Engineer: This transposase surface mixes exposed hydrophobic side chains with charged ones. How does an antibody cover the former while satisfying the latter?

The target sequence is: MTKLLTDDQREQLLANGRESTENPHFDPQPVVKLFTPDAGATWLLSELDSDETAFGLCDLGQGFPELGYVSLAELEGLRGKWGLPIERDLYFRADKPISAYAREARMAGRIVA

The starting Fv is: VH: QVQLQESGPGLVKPSETLSLTCTVSGSKQNRHAVHWVRQPPGKGLEGLGVIFFDGFTYYNSALMSRVTISKDNSKSQVSLKMSSLTAADTAVYYCARLGALLHSDVWGQGTTVTVSS VL: DIQMTQSPSSLSASLGDRVTISCSASQGFDFSLNWYQQKPDGTVKLLIYYNTRLKSGVPSRFSGSGSGTDYTLTISSLQPEDIATYYCQQNYGNQVTFGGGTKLEIK

Backbone model:
């Protein structure tokens, strides 16, 4: 089974989730980019909690990117029009905090990554 | 663990302004969108508008001249104001969170508002 | 604005029946069609998201299908606790639009 997250990414996401609980000003870089190969959706995830709920920036391809929560189970179950699962972008490297990605996405109408 | 709860007056007079509050617990509202939905007696659900993580808003075009949605992140509150009330605005009012799939994954229990003299 | 047409507006069926509810959108979008259940006490819960995916804890007798502009909610074997009003709902970016609802009753 292809994992949505590497072990290192999962550990970083969980560490970010713990820090976010303790520090209200914590603004991490996204750890992983996920996308639908057969649809128009993209996610940049920065945090994960102990209940397997992720936090990040979502773009469903409709011009209105938004921050929000989604469980890993919800993401693992998504299929596009050809039945393909979500994929991990192996070339993604964050260069700014998730808040900066979110502001940029608001202005552009899409995630720029 | 995330909970939303609506509060406000149950009875309001015509021509007045409705003010409702949605209190968000278990999550910070600068990290997701919240929308308001109402249901007149015996009728279906009607979306009123959305407030996004950054405070940007979008309103139902039929109601946009009378509706304002705002938030106070320090109090974990999202507010709905609706001016120029009529009896047609009598409804149960709900707030709901939008998840990262733009699905309303957490709903408040609703608060009943009656517009009557 | 997107318009959602839901049919039938009410439905009476026997326990164990297969129940089908239809939803038609004025424009089709791949990811934004959801189904909600509103119990008689007014409680609203998400049943199906992303056209076909069951929310955690929703019984497997519920299923969603369809694409483009035409969508269906199916209950394969009606149970007493399924008495409710069902709504389809679509987001077009920043707009949240519901169908007119289908009130389901037991004969």
């Amino acid at each position: 089974m292809t994992k949505l997250l590497t072990d290192d990414q999962r550990e970083q996401l969980l560490a970010n989730g713990r820090e976010s609980t303790e520090n209200p000003h914590f603004d991490p870089q996204p750890v992983v980019k996920l996308f639908t190969p057969d649809a128009g959706a993209t996610w940049l995830l920065s945090e994960l909690d102990s209940d397997e709920t992720a936090f990040g920036l979502c773009d469903l391809g409709q011009g209105f990117p938004e921050l929000g929560y989604v469980s890993l189970a919800e993401l693992e179950g998504l299929r596009g029009k050809w039945g393909l699962p979500i994929e991990r972008d192996l070339y993604f490297r964050a260069d700014k905090p998730i808040s900066a990605y979110a502001r940029e996405a608001r202005m552009a109408g899409r995630i720029v990554a | 663990q995330v909970q939303l709860q609506e509060s406000g007056p149950g009875l309001v007079k015509p021509s007045e302004t409705l003010s409702l509050t949605c209190t968000v617990s278990g999550s910070k509202q600068n990290r997701h969108a919240v929308h308001w939905v109402r249901q007149p007696p015996g009728k279906g659900l009607e979306g009123l508008g959305v407030i996004f993580f950054d405070g940007f808003t979008y309103y139902n075009s039929a109601l946009m001249s009378r509706v304002t949605i705002s938030k106070d992140n320090s109090k974990s509150q999202v507010s709905l104001k609706m001016s120029s009330l009529t009896a047609a605005d009598t409804a149960v009012y709900y707030c709901a969170r939008l998840g990262a799939l733009l699905h309303s994954d957490v709903w408040g229990q609703g608060t009943t508002v009656t517009v009557s003299s | 604005d997107i318009q959602m047409t839901q049919s039938p507006s009410s439905l009476s069926a026997s326990l164990g029946d297969r129940v089908t509810i239809s939803c038609s959108a004025s424009q089709g979008f791949d990811f934004s069609l959801n189904w909600y259940q509103q119990k008689p006490d007014g409680t609203v819960k998400l049943l199906i998201y992303y056209n076909t995916r069951l929310k955690s804890g929703v019984p497997s007798r519920f299923s969603g299908s369809g694409s483009g502009t035409d969508y269906t909610l199916t209950i394969s074997s009606l149970q007493p606790e399924d008495i409710a009003t069902y709504y389809c709902q679509q987001n077009y970016g920043n707009q949240v639009t519901f169908g007119g609802g289908t009130k389901l009753e037991i004969k």

Analyst: Structures and outcomes here are computed rather than measured, with each substitution's effect inferred from a model of the interface. Numbering is sequential along each chain. Binder residues are marked heavy or light; the rest are the target's.

Engineer: In CDR-H3, heavy Ala100 hydrogen-bonds through its backbone to Trp43 and Tyr69, and heavy Leu102 touches Leu60. True or false: heavy alanine 100 to proline, with heavy leucine 102 to phenylalanine, would cost binding.

Analyst: True, predicted binding falls. The phenylalanine adds contact with Phe64, but both backbone bonds disappear. Proline's lack of an amide hydrogen may contribute, though the substitutions aren't separated. The starting design remains the running best.

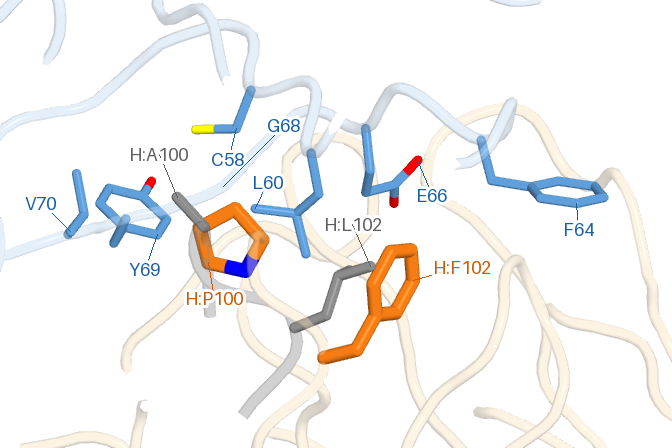
Heavy alanine 100 to proline and leucine 102 to phenylalanine near Leu60, Phe64 and Tyr69, with old side chains gray, new ones orange and target residues blue. Throughout, dashed lines are the polar contacts of just the one model drawn; some don't hold up in repeat predictions, and the text doesn't count them.

Engineer: Heavy Lys28, in CDR-H1, grazes Ser20 and Pro24. What's heavy lysine 28 to arginine likely to do?

Analyst: Likely nothing. Arginine hydrogen-bonds to Ser20 and the Pro24 backbone, but such bonds may merely replace ones to water. Lysine stays.

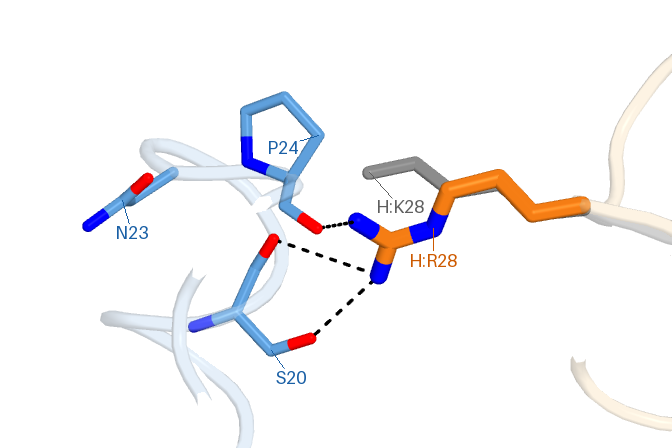
Heavy lysine 28 to arginine beside Ser20 and Pro24.

Engineer: Light Phe31, in CDR-L1, rests against Thr36, Ala39 and Ala41. Does light phenylalanine 31 to leucine bind better or worse than the running best?

Analyst: Neither; predicted binding is about equal. Leucine keeps only Ala39, suggesting the ring's wider reach matters little. It isn't adopted.

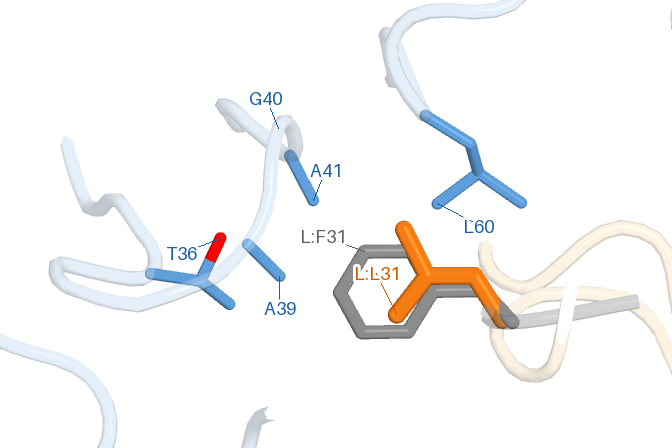
Light phenylalanine 31 to leucine near Thr36, Ala39 and Ala41.

Engineer: Heavy His103, in CDR-H3, hydrogen-bonds to Glu74. True or false: heavy histidine 103 to tyrosine strengthens binding.

Analyst: True, modelled binding improves. Tyrosine keeps the bond and also lies against Glu74, so its larger ring probably adds useful contact while the hydroxyl satisfies the carboxylate. This becomes the running best.

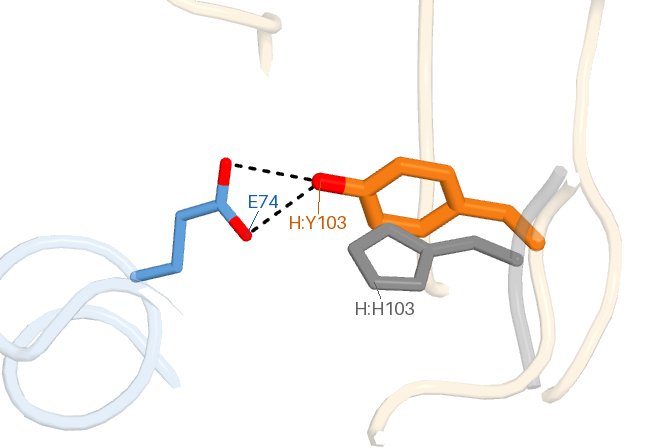
Heavy histidine 103 to tyrosine beside Glu74.

Engineer: Heavy Phe56, in CDR-H2, touches Arg106, while heavy Leu101, in CDR-H3, meets Trp43 and Val70. True or false: heavy phenylalanine 56 to tryptophan, with heavy leucine 101 to valine, would cost binding.

Analyst: True, the prediction is weaker. Tryptophan still meets Arg106, but valine loses Trp43. The shorter side chain may underfill that hydrophobic patch, though either substitution could be responsible. Both are dropped.

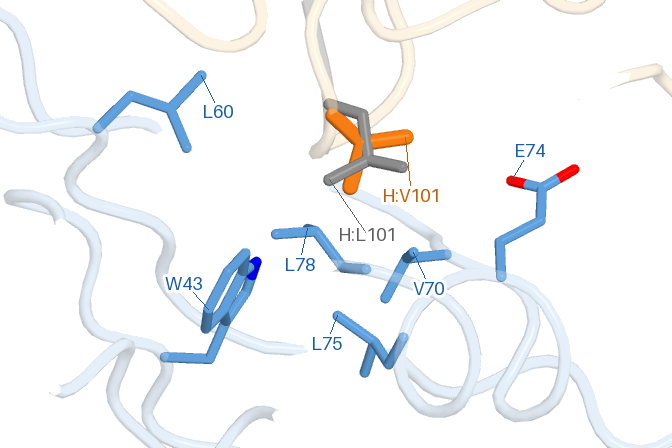
Heavy leucine 101 to valine near Trp43 and Val70.

Engineer: Heavy Asn30, in CDR-H1, only brushes Leu67. What should heavy asparagine 30 to arginine do?

Analyst: Probably nothing. Arginine finds no lasting partner, and gains and losses elsewhere seem to cancel. Asparagine stays.

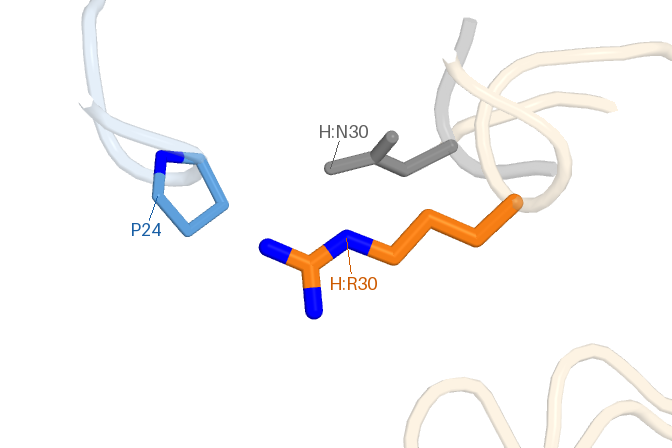
Heavy asparagine 30 to arginine near Pro24, with the old binder laid onto the new pose.

Engineer: Take heavy Leu101 again, against Trp43 and Val70. Tell me whether heavy leucine 101 to lysine alone leaves binding better or worse.

Analyst: Worse, in the model. Lysine abandons both residues for Leu60, Glu66 and a hydrogen bond to the Phe64 backbone. As with valine, Trp43 contact is lost, suggesting this patch needs a nonpolar side chain with enough reach. Leucine stays.

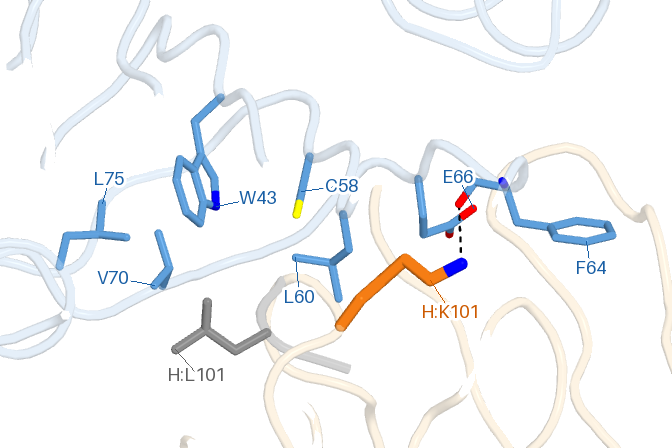
Heavy leucine 101 to lysine among Trp43, Phe64, Glu66 and Val70.

Engineer: Light Ser32, in CDR-L1, hydrogen-bonds to Gln62. True or false: light serine 32 to glycine strengthens binding.

Analyst: False; predicted binding is essentially unchanged. Glycine makes no stable contact, so that bond appears dispensable. The running best stands.

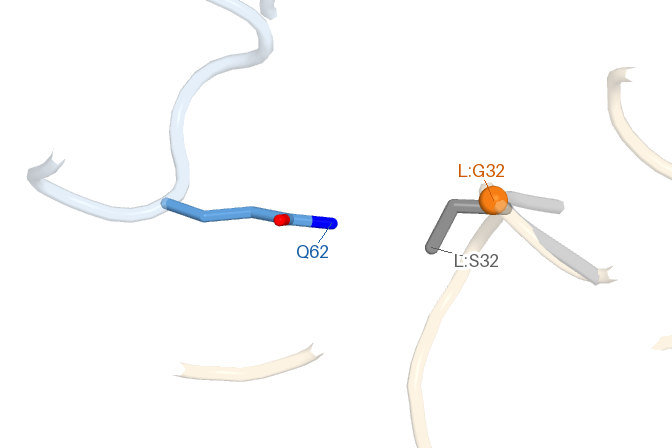
Light serine 32 to glycine beside Gln62.

Engineer: Light Tyr49, in the framework, leans on Glu74. True or false: light tyrosine 49 to arginine would cost binding.

Analyst: True, and the predicted loss is large. Arginine forms a salt bridge with Glu74, but light Lys55 loses its own. The substitution probably just trades one bridge for another, while crowding positive charges and removing an aromatic ring. Tyrosine stays.

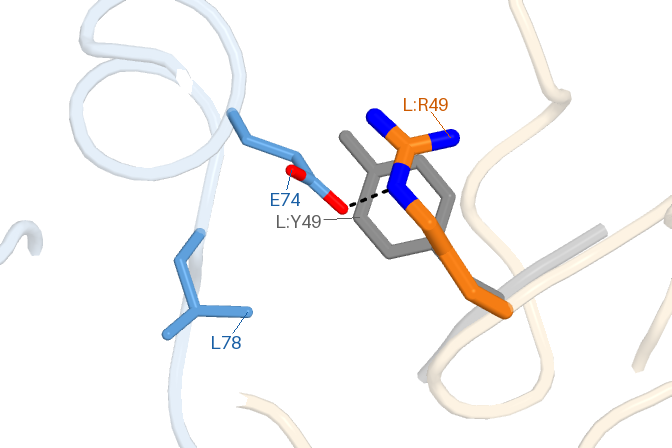
Light tyrosine 49 to arginine near Glu74 and Leu78.

Engineer: Heavy Gln29, in CDR-H1, has no consistent contact, and heavy Phe56 touches Arg106. What are heavy glutamine 29 to arginine and heavy phenylalanine 56 to asparagine likely to do together?

Analyst: Likely enhance binding. The pose shifts, and arginine hydrogen-bonds to Ser20 and the Pro24 backbone, with its own backbone bonding to Tyr69. Asparagine keeps Arg106 contact and hydrogen-bonds to Glu66. A small amide plausibly suits that charged pair, but neither substitution can take sole credit. Both enter the running best.

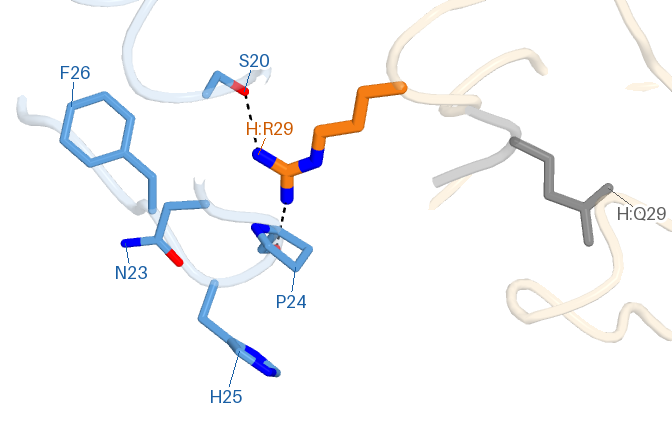
Heavy glutamine 29 to arginine near Ser20 and Pro24, with the old binder laid onto the new pose.

Engineer: Heavy Arg31, in CDR-H1, forms a salt bridge with Glu47, hydrogen-bonds to Ser20 and Tyr69, and lies against Phe55 and Tyr69. Is heavy arginine 31 to lysine better or worse?

Analyst: Neither; modelled binding looks about equal. Of those contacts, lysine loses only the Tyr69 hydrogen bond, so either long, positive side chain seems to serve. Arginine stays.

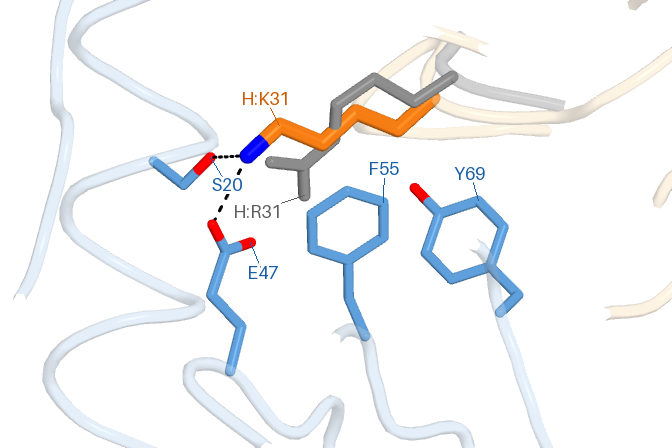
Heavy arginine 31 to lysine among Ser20, Glu47, Phe55 and Tyr69.

Engineer: Light Phe31 still covers Thr36, Ala39 and Ala41. True or false: light phenylalanine 31 to leucine strengthens the current running best.

Analyst: False; the prediction again holds level. Leucine now just skims Arg79 and Gly80, further evidence that the ring's contacts are expendable. Phenylalanine stays.

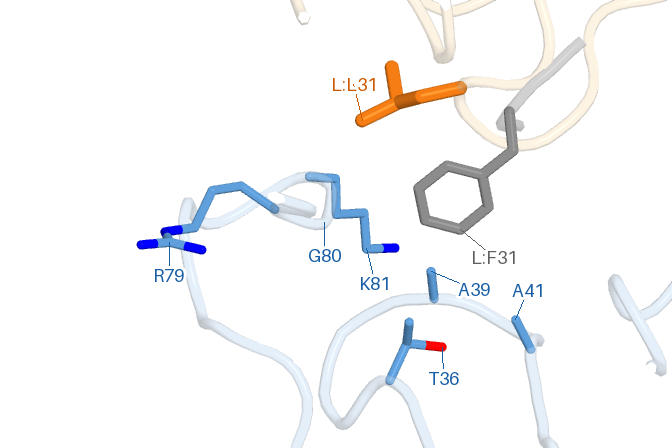
Light phenylalanine 31 to leucine near Thr36, Ala39, Arg79 and Gly80.

Engineer: Heavy Arg29 engages Ser20, Pro24 and Tyr69. True or false: heavy arginine 29 to histidine would cost binding.

Analyst: False; predicted binding is retained. Histidine has no persistent contact, but heavy Lys28 picks up Ser20 and the Gly17 backbone. Arginine stays, though it looks replaceable, perhaps because its neighbour compensates.

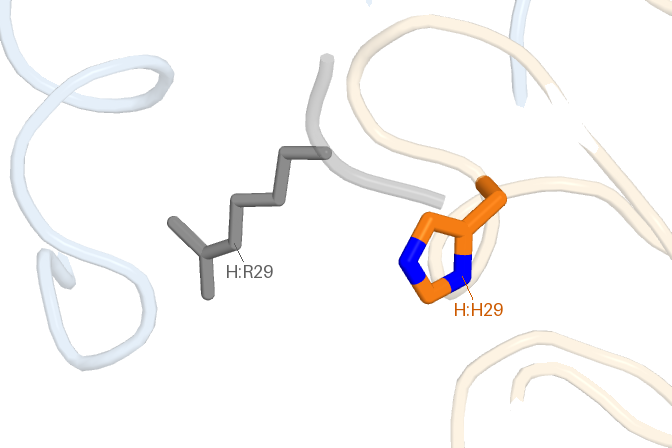
Heavy arginine 29 to histidine, with the old binder laid onto the new pose and no target residue close enough to draw.

Engineer: Light Arg53, in CDR-L2, touches Gly77 and hydrogen-bonds to its backbone. What's light arginine 53 to glutamine likely to do?

Analyst: Likely improve binding. Glutamine keeps the bond and settles against Leu78, while CDR-L1 contacts rearrange. A neutral donor may fit better beside this leucine and the nearby positive Arg79. This is the new running best.

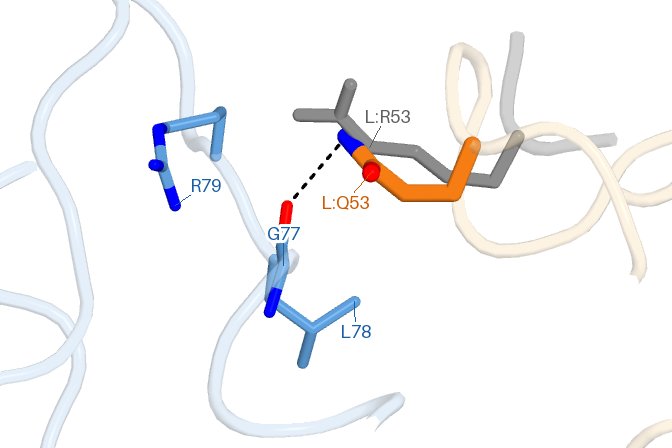
Light arginine 53 to glutamine beside Gly77, Leu78 and Arg79.

Engineer: Heavy Phe52, in CDR-H2, sits against Glu66. Does heavy phenylalanine 52 to valine leave binding better or worse?

Analyst: Neither, by prediction. Valine touches Phe64 instead, so a ring seems optional here. It isn't carried forward.

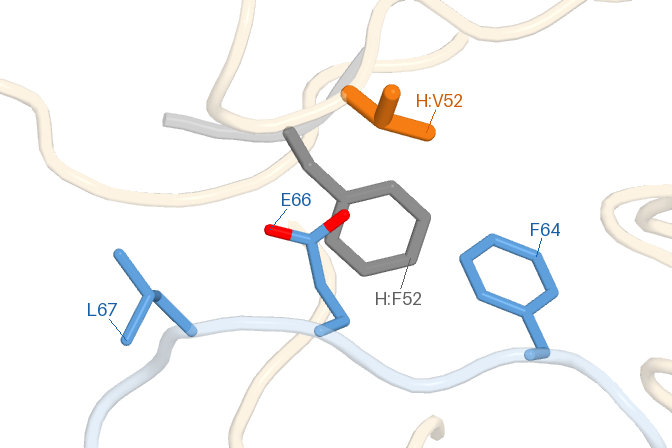
Heavy phenylalanine 52 to valine near Phe64 and Glu66.

Engineer: Which design is best overall?

Analyst: The one combining heavy glutamine 29 to arginine, phenylalanine 56 to asparagine and histidine 103 to tyrosine with light arginine 53 to glutamine. Its interface is confidently modelled, and it is predicted to bind far better than the starting design.

Its sequence is: VH: QVQLQESGPGLVKPSETLSLTCTVSGSKRNRHAVHWVRQPPGKGLEGLGVIFFDGNTYYNSALMSRVTISKDNSKSQVSLKMSSLTAADTAVYYCARLGALLYSDVWGQGTTVTVSS VL: DIQMTQSPSSLSASLGDRVTISCSASQGFDFSLNWYQQKPDGTVKLLIYYNTQLKSGVPSRFSGSGSGTDYTLTISSLQPEDIATYYCQQNYGNQVTFGGGTKLEIK

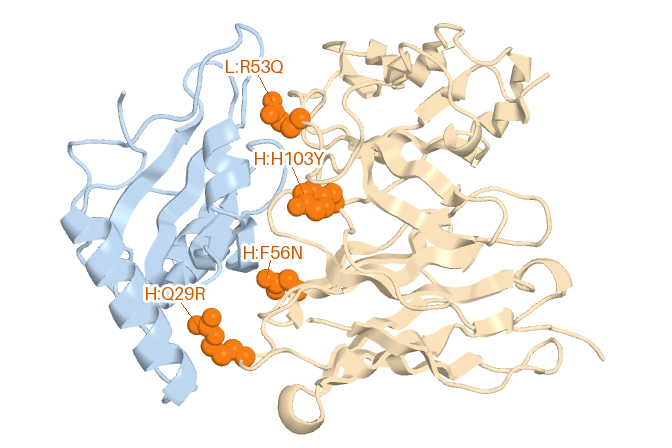
The final complex, with the target pale blue, the binder pale orange and side chains that differ from the start as orange spheres.

Engineer: So what does this target want from a binder?

Analyst: The predictions favor leucine at heavy 101 against Trp43, Val70 and Leu78, and a residue at heavy 100 whose backbone can bond with Tyr69. Around Glu74, they favor tyrosines at heavy 103 and light 49, with light Lys55 supplying the charge. Heavy 31 suits arginine or lysine facing Glu47, and light 53 suits a neutral amide at Gly77 and Leu78. Asparagine at heavy 56 fits Glu66 and Arg106, though its benefit is never isolated. Heavy 28, 29, 30 and 52 and light 31 and 32 tolerate the substitutions tried.

They disfavor lysine at heavy 101 and, above all, arginine at light 49 competing for Glu74. Proline at heavy 100 and valine at heavy 101 are also suspect, although each appears only alongside another substitution.